The target is a tetratricopeptide repeat-containing protein from Streptomyces, or possibly one domain of it. Its binding site is almost entirely helical and mixes nonpolar side chains with glutamates, histidines and arginines.

Target sequence: MAYELDTEIAAEYGTEHLNVVHIREVRGHLAHLMGDHAAALGWYLHTARLRATVQGPRHPDTEEATRRVYSLWRTVPAQDAHRLGTELLSTVTDIHGPDAPVALRTRRRLDSLVRNN

Starting minibinder, 73 residues: PGPRLRARTEKRLAALEKKEGKIVAKIIAHLAAFSGNTSKGKRRHHINQVFALAIKFQAVFNKILDDLAILAQ

Predicted complex (target, then binder):
């Protein structure tokens, strides 16, 4: 269902379009509701990058998207937290730079996960 | 958090999760209607509804994540 819509919208508008962002955010949420934490985070990381490309890195929607992915990452199971956190750190660093608040928070928590394991 | 804050947050989270489920059910219904319809006008209507619901969903989801962060303190 969502795959069919994604395919149609991407063909109509191209892959770097806000409508494609919207459907892929829906795909991320559906994965989250099914308990597939890695797939959900993967979709939200992808859509955060897409928003940065389409709307710019300083757009409020882009900043909200990276904050949302950070918050979602805080909820994933402990065995996946470090691996998914390294992907998050790369993403927020690429979008906002290494000194942005979300990047600093991500790095601090990653360091904490290593130290406490 | 303290027991009163925890209780209020858990109650609010339950209400938000119920709202989340209703929005998702509507999204799924429009996706199914989109897939089953050959009319371009009707397909476009369902696409537009999915986009509007996705925006509403994001607002509810952000609030859910805020409440989960409170409970994790």
């Amino acid at each position: 269902m969502a795959y069919e819509l994604d395919t149609e919208i991407a063909a109509e508008y191209g892959t770097e379009h806000l409508n494609v962002v919207h459907i892929r955010e829906v795909r991320g949420h559906l994965a989250h509701l099914m308990g597939d934490h890695a797939a959900a985070l993967g979709w939200y990381l992808h859509t955060a990058r897409l928003r940065a490309t389409v709307q710019g890195p300083r757009h409020p929607d882009t900043e909200e998207a990276t904050r949302r992915v950070y918050s979602l990452w805080r909820t994933v199971p402990a065995q996946d937290a470090h691996r998914l956190g390294t992907e998050l750190l790369s993403t927020v660093t690429d979008i906002h730079g290494p000194d942005a608040p979300v990047a600093l928070r991500t790095r601090r928590r990653l360091d904490s996960l290593v130290r406490n394991n | 958090p303290g027991p009163r804050l925890r209780a209020r947050t858990e109650k609010r989270l339950a209400a938000l999760e119920k709202k989340e489920g209703k929005i998702v059910a509507k999204i799924i219904a429009h996706l199914a209607a989109f897939s089953g319809n050959t009319s371009k006008g009707k397909r476009r209507h369902h696409i537009n509804q999915v986009f509007a619901l996705a925006i509403k969903f994001q607002a509810v989801f952000n609030k859910i994540l805020d409440d989960l962060a409170i409970l994790a303190q």

Two binder helices meet the site, with positions such as 31 and 34 on the first and a long stretch from 43 to 65 on the second. All structures here are predicted, and each outcome is computed from them rather than measured. Every trial changes the baseline, the best design up to that point.

## Trial 1: F61T

Binder F61, on the second helix, rests against target H32, Y44 and R68. What happens with threonine there?

Prediction: The modelled interaction gets much weaker, and the baseline stays. T61 only grazes target R68, and binder L65 loses target L72. A small, polar side chain probably cannot cover this surface adequately.

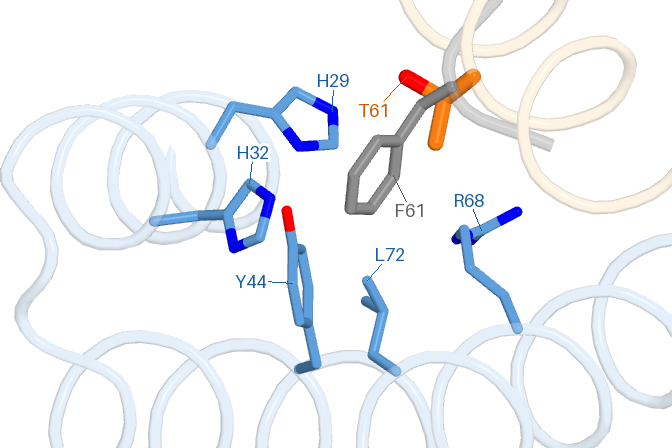
F61T beside target H29, H32, Y44, R68 and L72, with the old side chain gray, the new one orange and target residues blue. Each close-up shows one of several predicted models, with close polar atoms joined by dashes; some don't hold up in repeat predictions, and the text doesn't count them.

## Trial 2: E20Y

On the first helix, binder E20 makes only glancing contact with target L33. How does tyrosine compare?

Prediction: It scores below the baseline and is dropped. Y20 hydrogen-bonds to target H29 and lies against H32, while binder I55 and N62 gain packing elsewhere. These added contacts do not explain the decline.

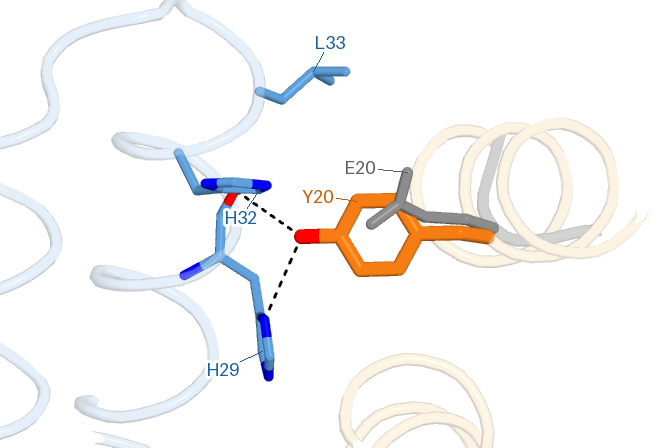
E20Y with target H29, H32 and L33.

## Trial 3: I47A

Binder I47, on the second helix, sits against target L5 and I9. What does shortening it to alanine do?

Prediction: Predicted binding is greatly improved, and I47A enters the baseline. A47 still touches target L5, and binder F51, I55 and N62 gain packing against target L5, H22 and E64, respectively. Less bulk here may let the whole helix settle more snugly.

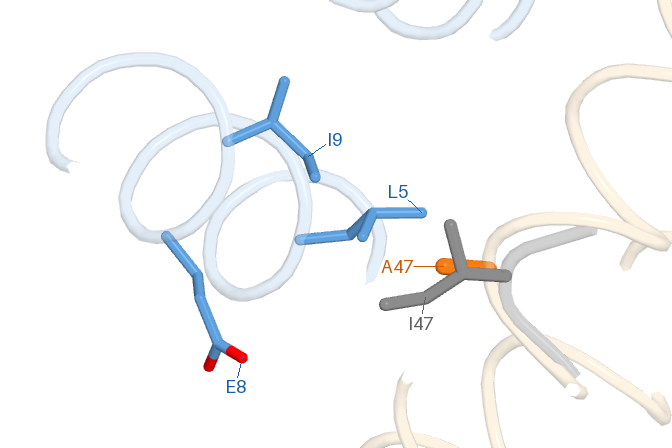
I47A with target L5, E8 and I9.

## Trial 4: F61W

Binder F61 now contacts target H29, H32, Y44 and R68. How does the larger ring system of tryptophan fare?

Prediction: It scores about level with the baseline, so F61 stays. W61 packs against target H29, H32 and R68 and hydrogen-bonds to Y44. There seems to be room for it, though the hydrogen bond brings no net benefit.

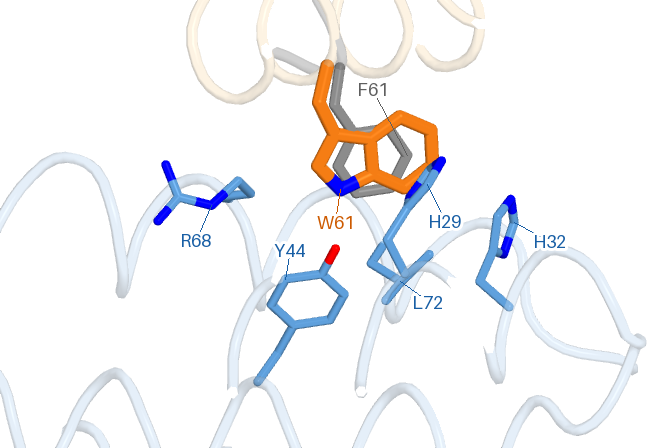
F61W among target H29, H32, Y44, R68 and L72.

## Trial 5: A47Y

Binder A47 touches target L5. What follows when it becomes tyrosine?

Prediction: The calculation strongly disfavors the change, and A47 is retained. Y47 contacts target L5 and I9 and hydrogen-bonds to Y13, but binder V50 and F51 lose target L5, and binder E20 loses its hydrogen bond to target H29. Alanine outranks both isoleucine and tyrosine, suggesting that bulk here interferes with the fit of neighboring residues.

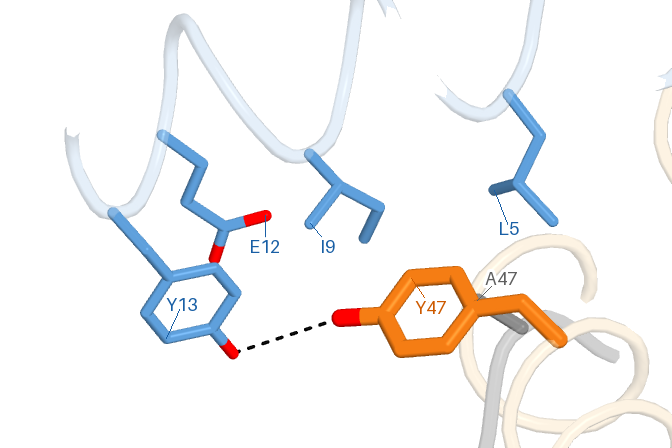
A47Y with target L5, I9, E12 and Y13.

## Trial 6: L65R

Late in the second helix, binder L65 lies against target R68, S71 and L72. What is the effect of arginine?

Prediction: Predicted binding is reduced, so leucine remains. R65 merely brushes target H32, S71 and L72, and binder A47, F51 and F61 lose some of their earlier contacts. A positive side chain probably suits this partly nonpolar patch poorly, especially near target R68.

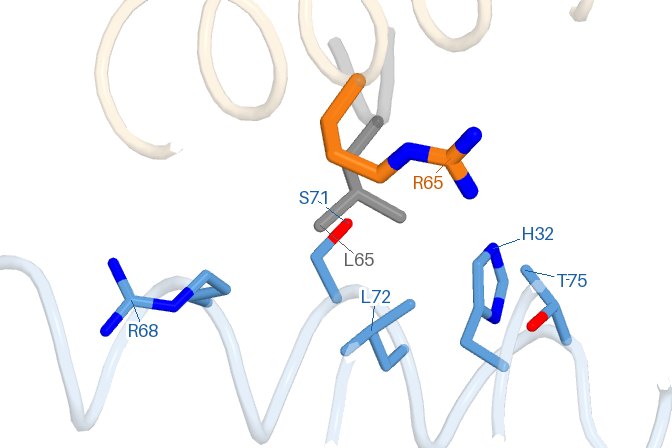
L65R with target H32, R68, S71, L72 and T75.

## Trial 7: F57R

Binder F57, midway along the second helix, leans on target H29. What if arginine replaces the ring?

Prediction: The modelled interaction is about as strong as before, and F57 is kept. R57 preserves the packing and hydrogen-bonds to target H29 and Y44. Its long chain and polar tip may roughly compensate for the missing aromatic surface.

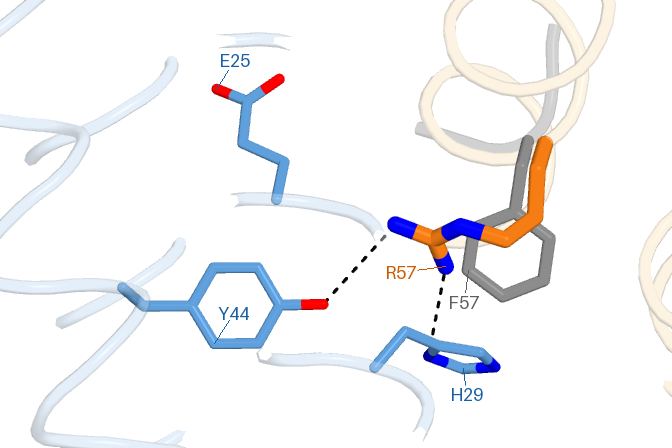
F57R with target E25, H29 and Y44.

## Trial 8: L5E

The binder's own L5, early in the first helix, has no consistent contact with the target. How does glutamate perform there?

Prediction: Predicted binding is essentially unchanged, and the baseline stands. Binder E5 finds no lasting partner either, so the position probably lies outside the interface.

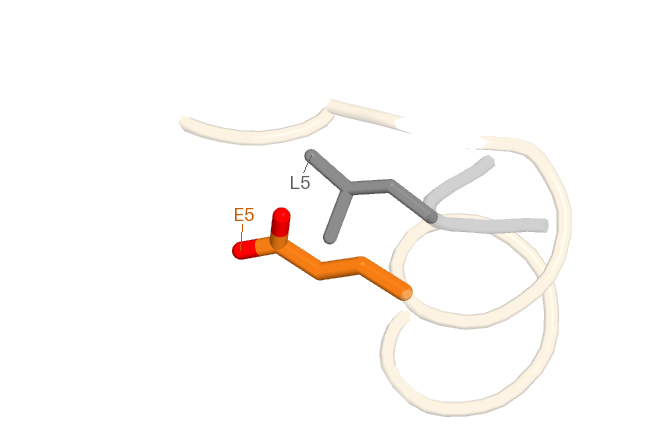
L5E on the binder, with no target residue near enough to draw.

## Trial 9: F51W

On the second helix, binder F51 sits among target L5, I9, N19 and H22. What does tryptophan do in its place?

Prediction: The variant scores far below the baseline and is set aside. W51 keeps target L5, I9 and N19 but trades H22 for I23. Farther along, binder F57 gains target E25 and V26 while binder L65 loses target R68, which suggests that the larger ring shifts how the helix sits.

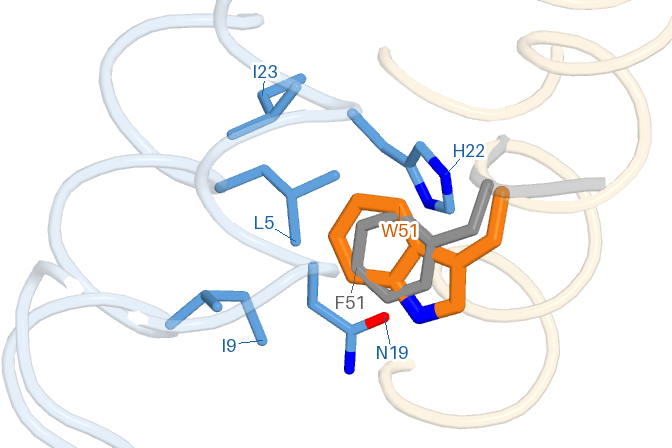
F51W with target L5, I9, N19, H22 and I23.

## Trial 10: A32R

Binder A32, on the first helix, scarcely reaches target M1. Does a long arginine make a difference?

Prediction: The calculation has no clear preference, so A32 stays. R32 packs against target M1, and binder I28 picks up target L30. Contact with a potentially mobile chain end may be worth little.

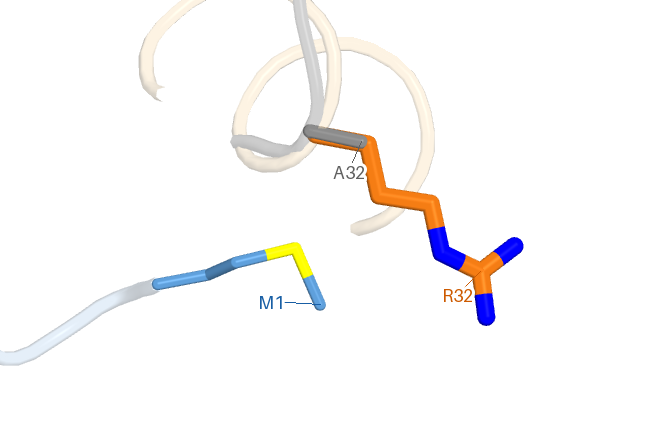
A32R beside target M1.

## Trial 11: A54N

Binder A54, on the second helix, lightly touches target H22 and V26. How does asparagine compare?

Prediction: The modelled interaction gets stronger, and A54N joins I47A in the baseline. N54 hydrogen-bonds to target H22 and E25 and packs against H22 and V26. Binder Q58 also gains packing on target Y44, although binder F51 loses target L5. The amide, able to donate and accept hydrogen bonds, probably fills spare room while pairing with the polar groups around it.

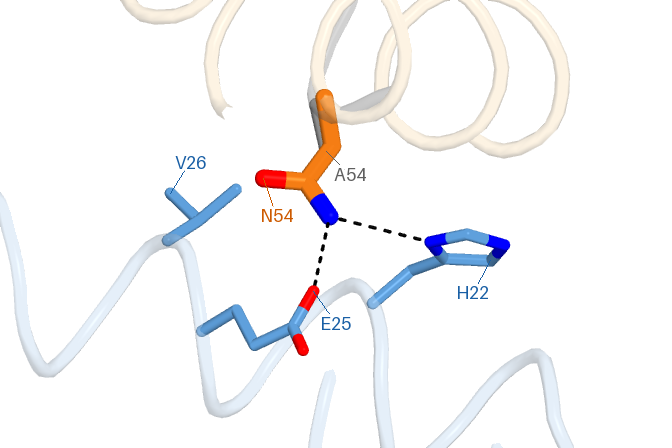
A54N with target H22, E25 and V26.

## Trial 12: D66E

Near the end of the second helix, binder D66 forms a salt bridge with target R67. What happens when glutamate extends the same charge farther out?

Prediction: The two score about the same, and D66 remains. E66 holds no regular target contact, so the salt bridge appears to contribute little.

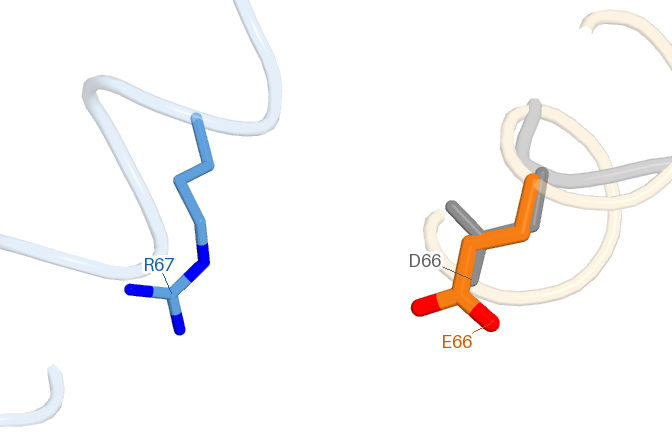
D66E beside target R67.

## Trial 13: R43E

Early in the second helix, binder R43 makes a salt bridge with target E8. What comes of reversing its charge with glutamate?

Prediction: Predicted binding hardly moves, and R43 is kept. E43 sits near the like charge of target E8, while contacts shift elsewhere, including a new hydrogen bond from binder N54 to target H29. Water may screen the charges, or the shifts may offset the cost.

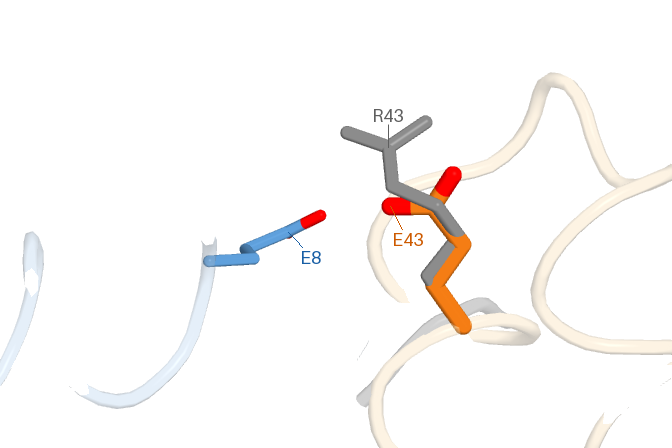
R43E beside target E8.

## Trial 14: F34W

Binder F34, on the first helix, covers target E4, L5 and E8. How does tryptophan fare here?

Prediction: It is neither favored nor disfavored, leaving the baseline as it is. W34 covers the same residues, though binder S35 loses its hydrogen bond to target E4 and binder V50 loses target L5. Either aromatic side chain seems adequate for this surface.

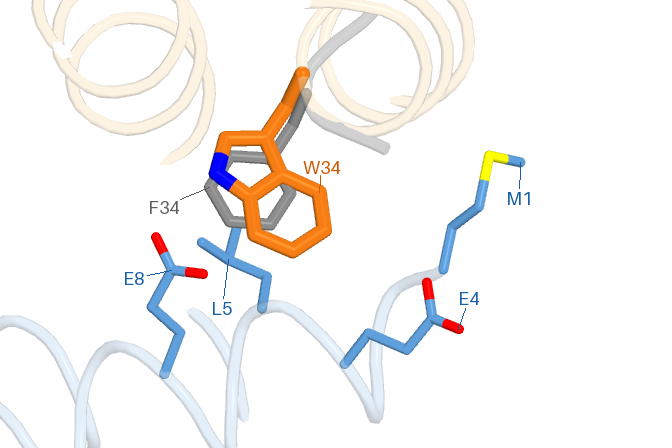
F34W with target M1, E4, L5 and E8.

## Trial 15: D66Y

Binder D66 still pairs with target R67. What if an uncharged tyrosine takes its place?

Prediction: The modelled interaction holds about steady, and the change is not carried forward. Y66 has no persistent target partner. As with glutamate, this suggests that the salt bridge is dispensable.

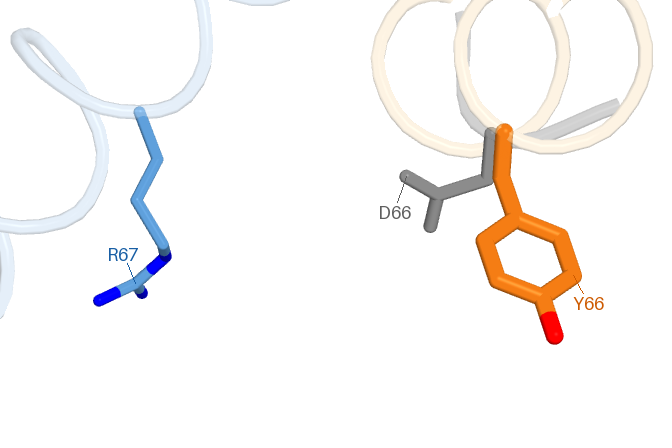
D66Y beside target R67.

## Trial 16: N62D

Binder N62, on the second helix, hydrogen-bonds to target E64 and R68 and packs against E64. What is the effect of aspartate, similar in shape but negatively charged?

Prediction: Predicted binding is about unchanged, so N62 stays. D62 forms a salt bridge with target R68 but lies close to the negative E64. Attraction and repulsion plausibly cancel.

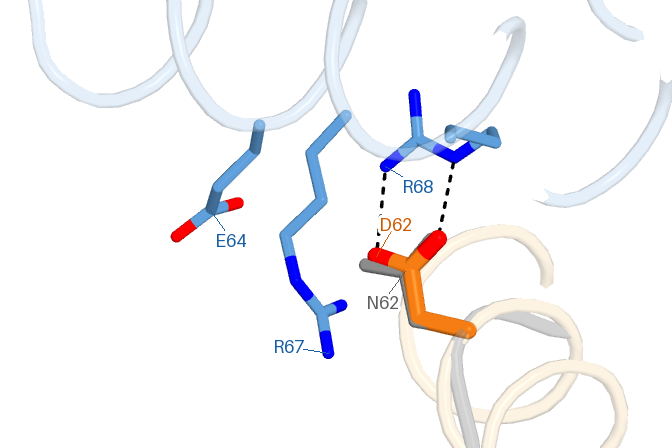
N62D with target E64, R67 and R68.

## Trial 17: L31P

Within the first helix, binder L31 nestles against target M1, A2 and L5. What does proline do there?

Prediction: Predicted binding is sharply reduced, and leucine is retained. P31 makes no sustained target contact, and binder F34 and S35 both lose their contact with target E4. Proline lacks leucine's reach and the backbone hydrogen-bond donor a helix needs, so lost packing and local distortion may both contribute.

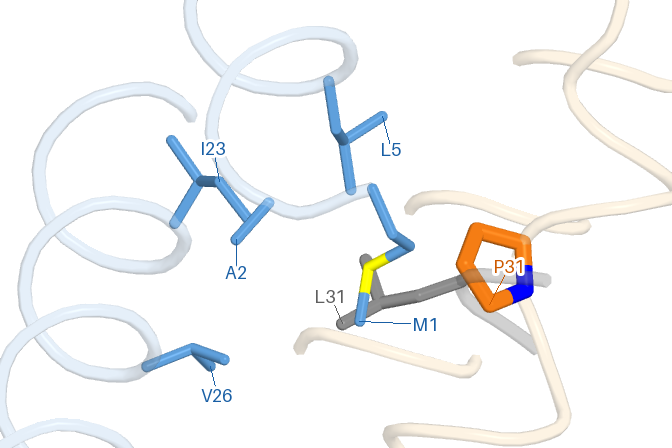
L31P with target M1, A2, L5, I23 and V26.

## Trial 18: F61I

Binder F61 lies against target H29, H32, Y44 and R68. How does isoleucine, nonpolar but without a ring, compare?

Prediction: It scores roughly even with the baseline, which keeps F61. I61 packs against only target H29 and R68. Since phenylalanine, tryptophan and isoleucine perform alike and threonine falls far short, sufficient nonpolar bulk probably matters more than aromaticity.

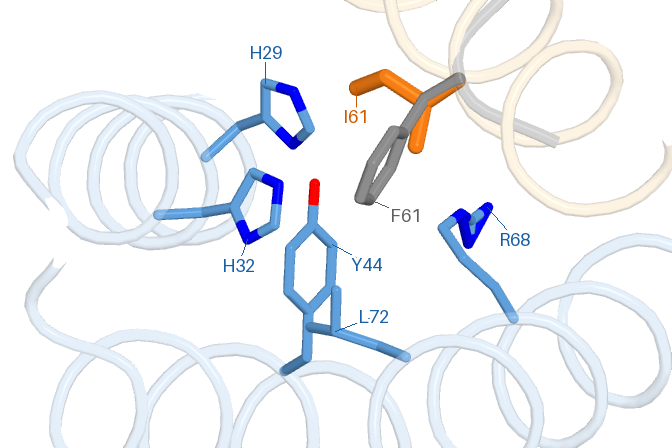
F61I among target H29, H32, Y44, R68 and L72.

## The resulting design

The best design overall carries I47A and A54N. It scores far above the start, and its interface is predicted with confidence.

Final sequence: PGPRLRARTEKRLAALEKKEGKIVAKIIAHLAAFSGNTSKGKRRHHANQVFALNIKFQAVFNKILDDLAILAQ

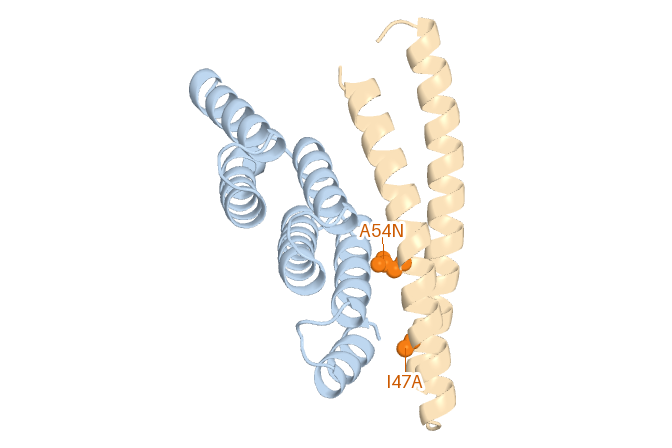
The final complex, with the target pale blue, the binder pale orange and the changed side chains, I47A and A54N, as orange spheres.

Against this target, the predictions favor a closely fitting second helix supported by the first. On the binder, that means a small residue at 47 facing target L5, phenylalanine at 51 against target I9, N19 and H22, and asparagine at 54 to hydrogen-bond with target H22 and E25. They also favor a sizable nonpolar side chain at binder position 61, and leucines at 31 and 65 to pack toward opposite ends of the site.

The calculation is largely indifferent to the changes tried at binder positions 5, 32, 34, 43, 57, 62 and 66, even those that remove a salt bridge. It disfavors bulk at 47, tryptophan at 51, threonine at 61, arginine at 65, tyrosine at 20 and proline at 31. Overall, the predictions favor side chains matched to the space and polarity of their patch over those that simply add contacts.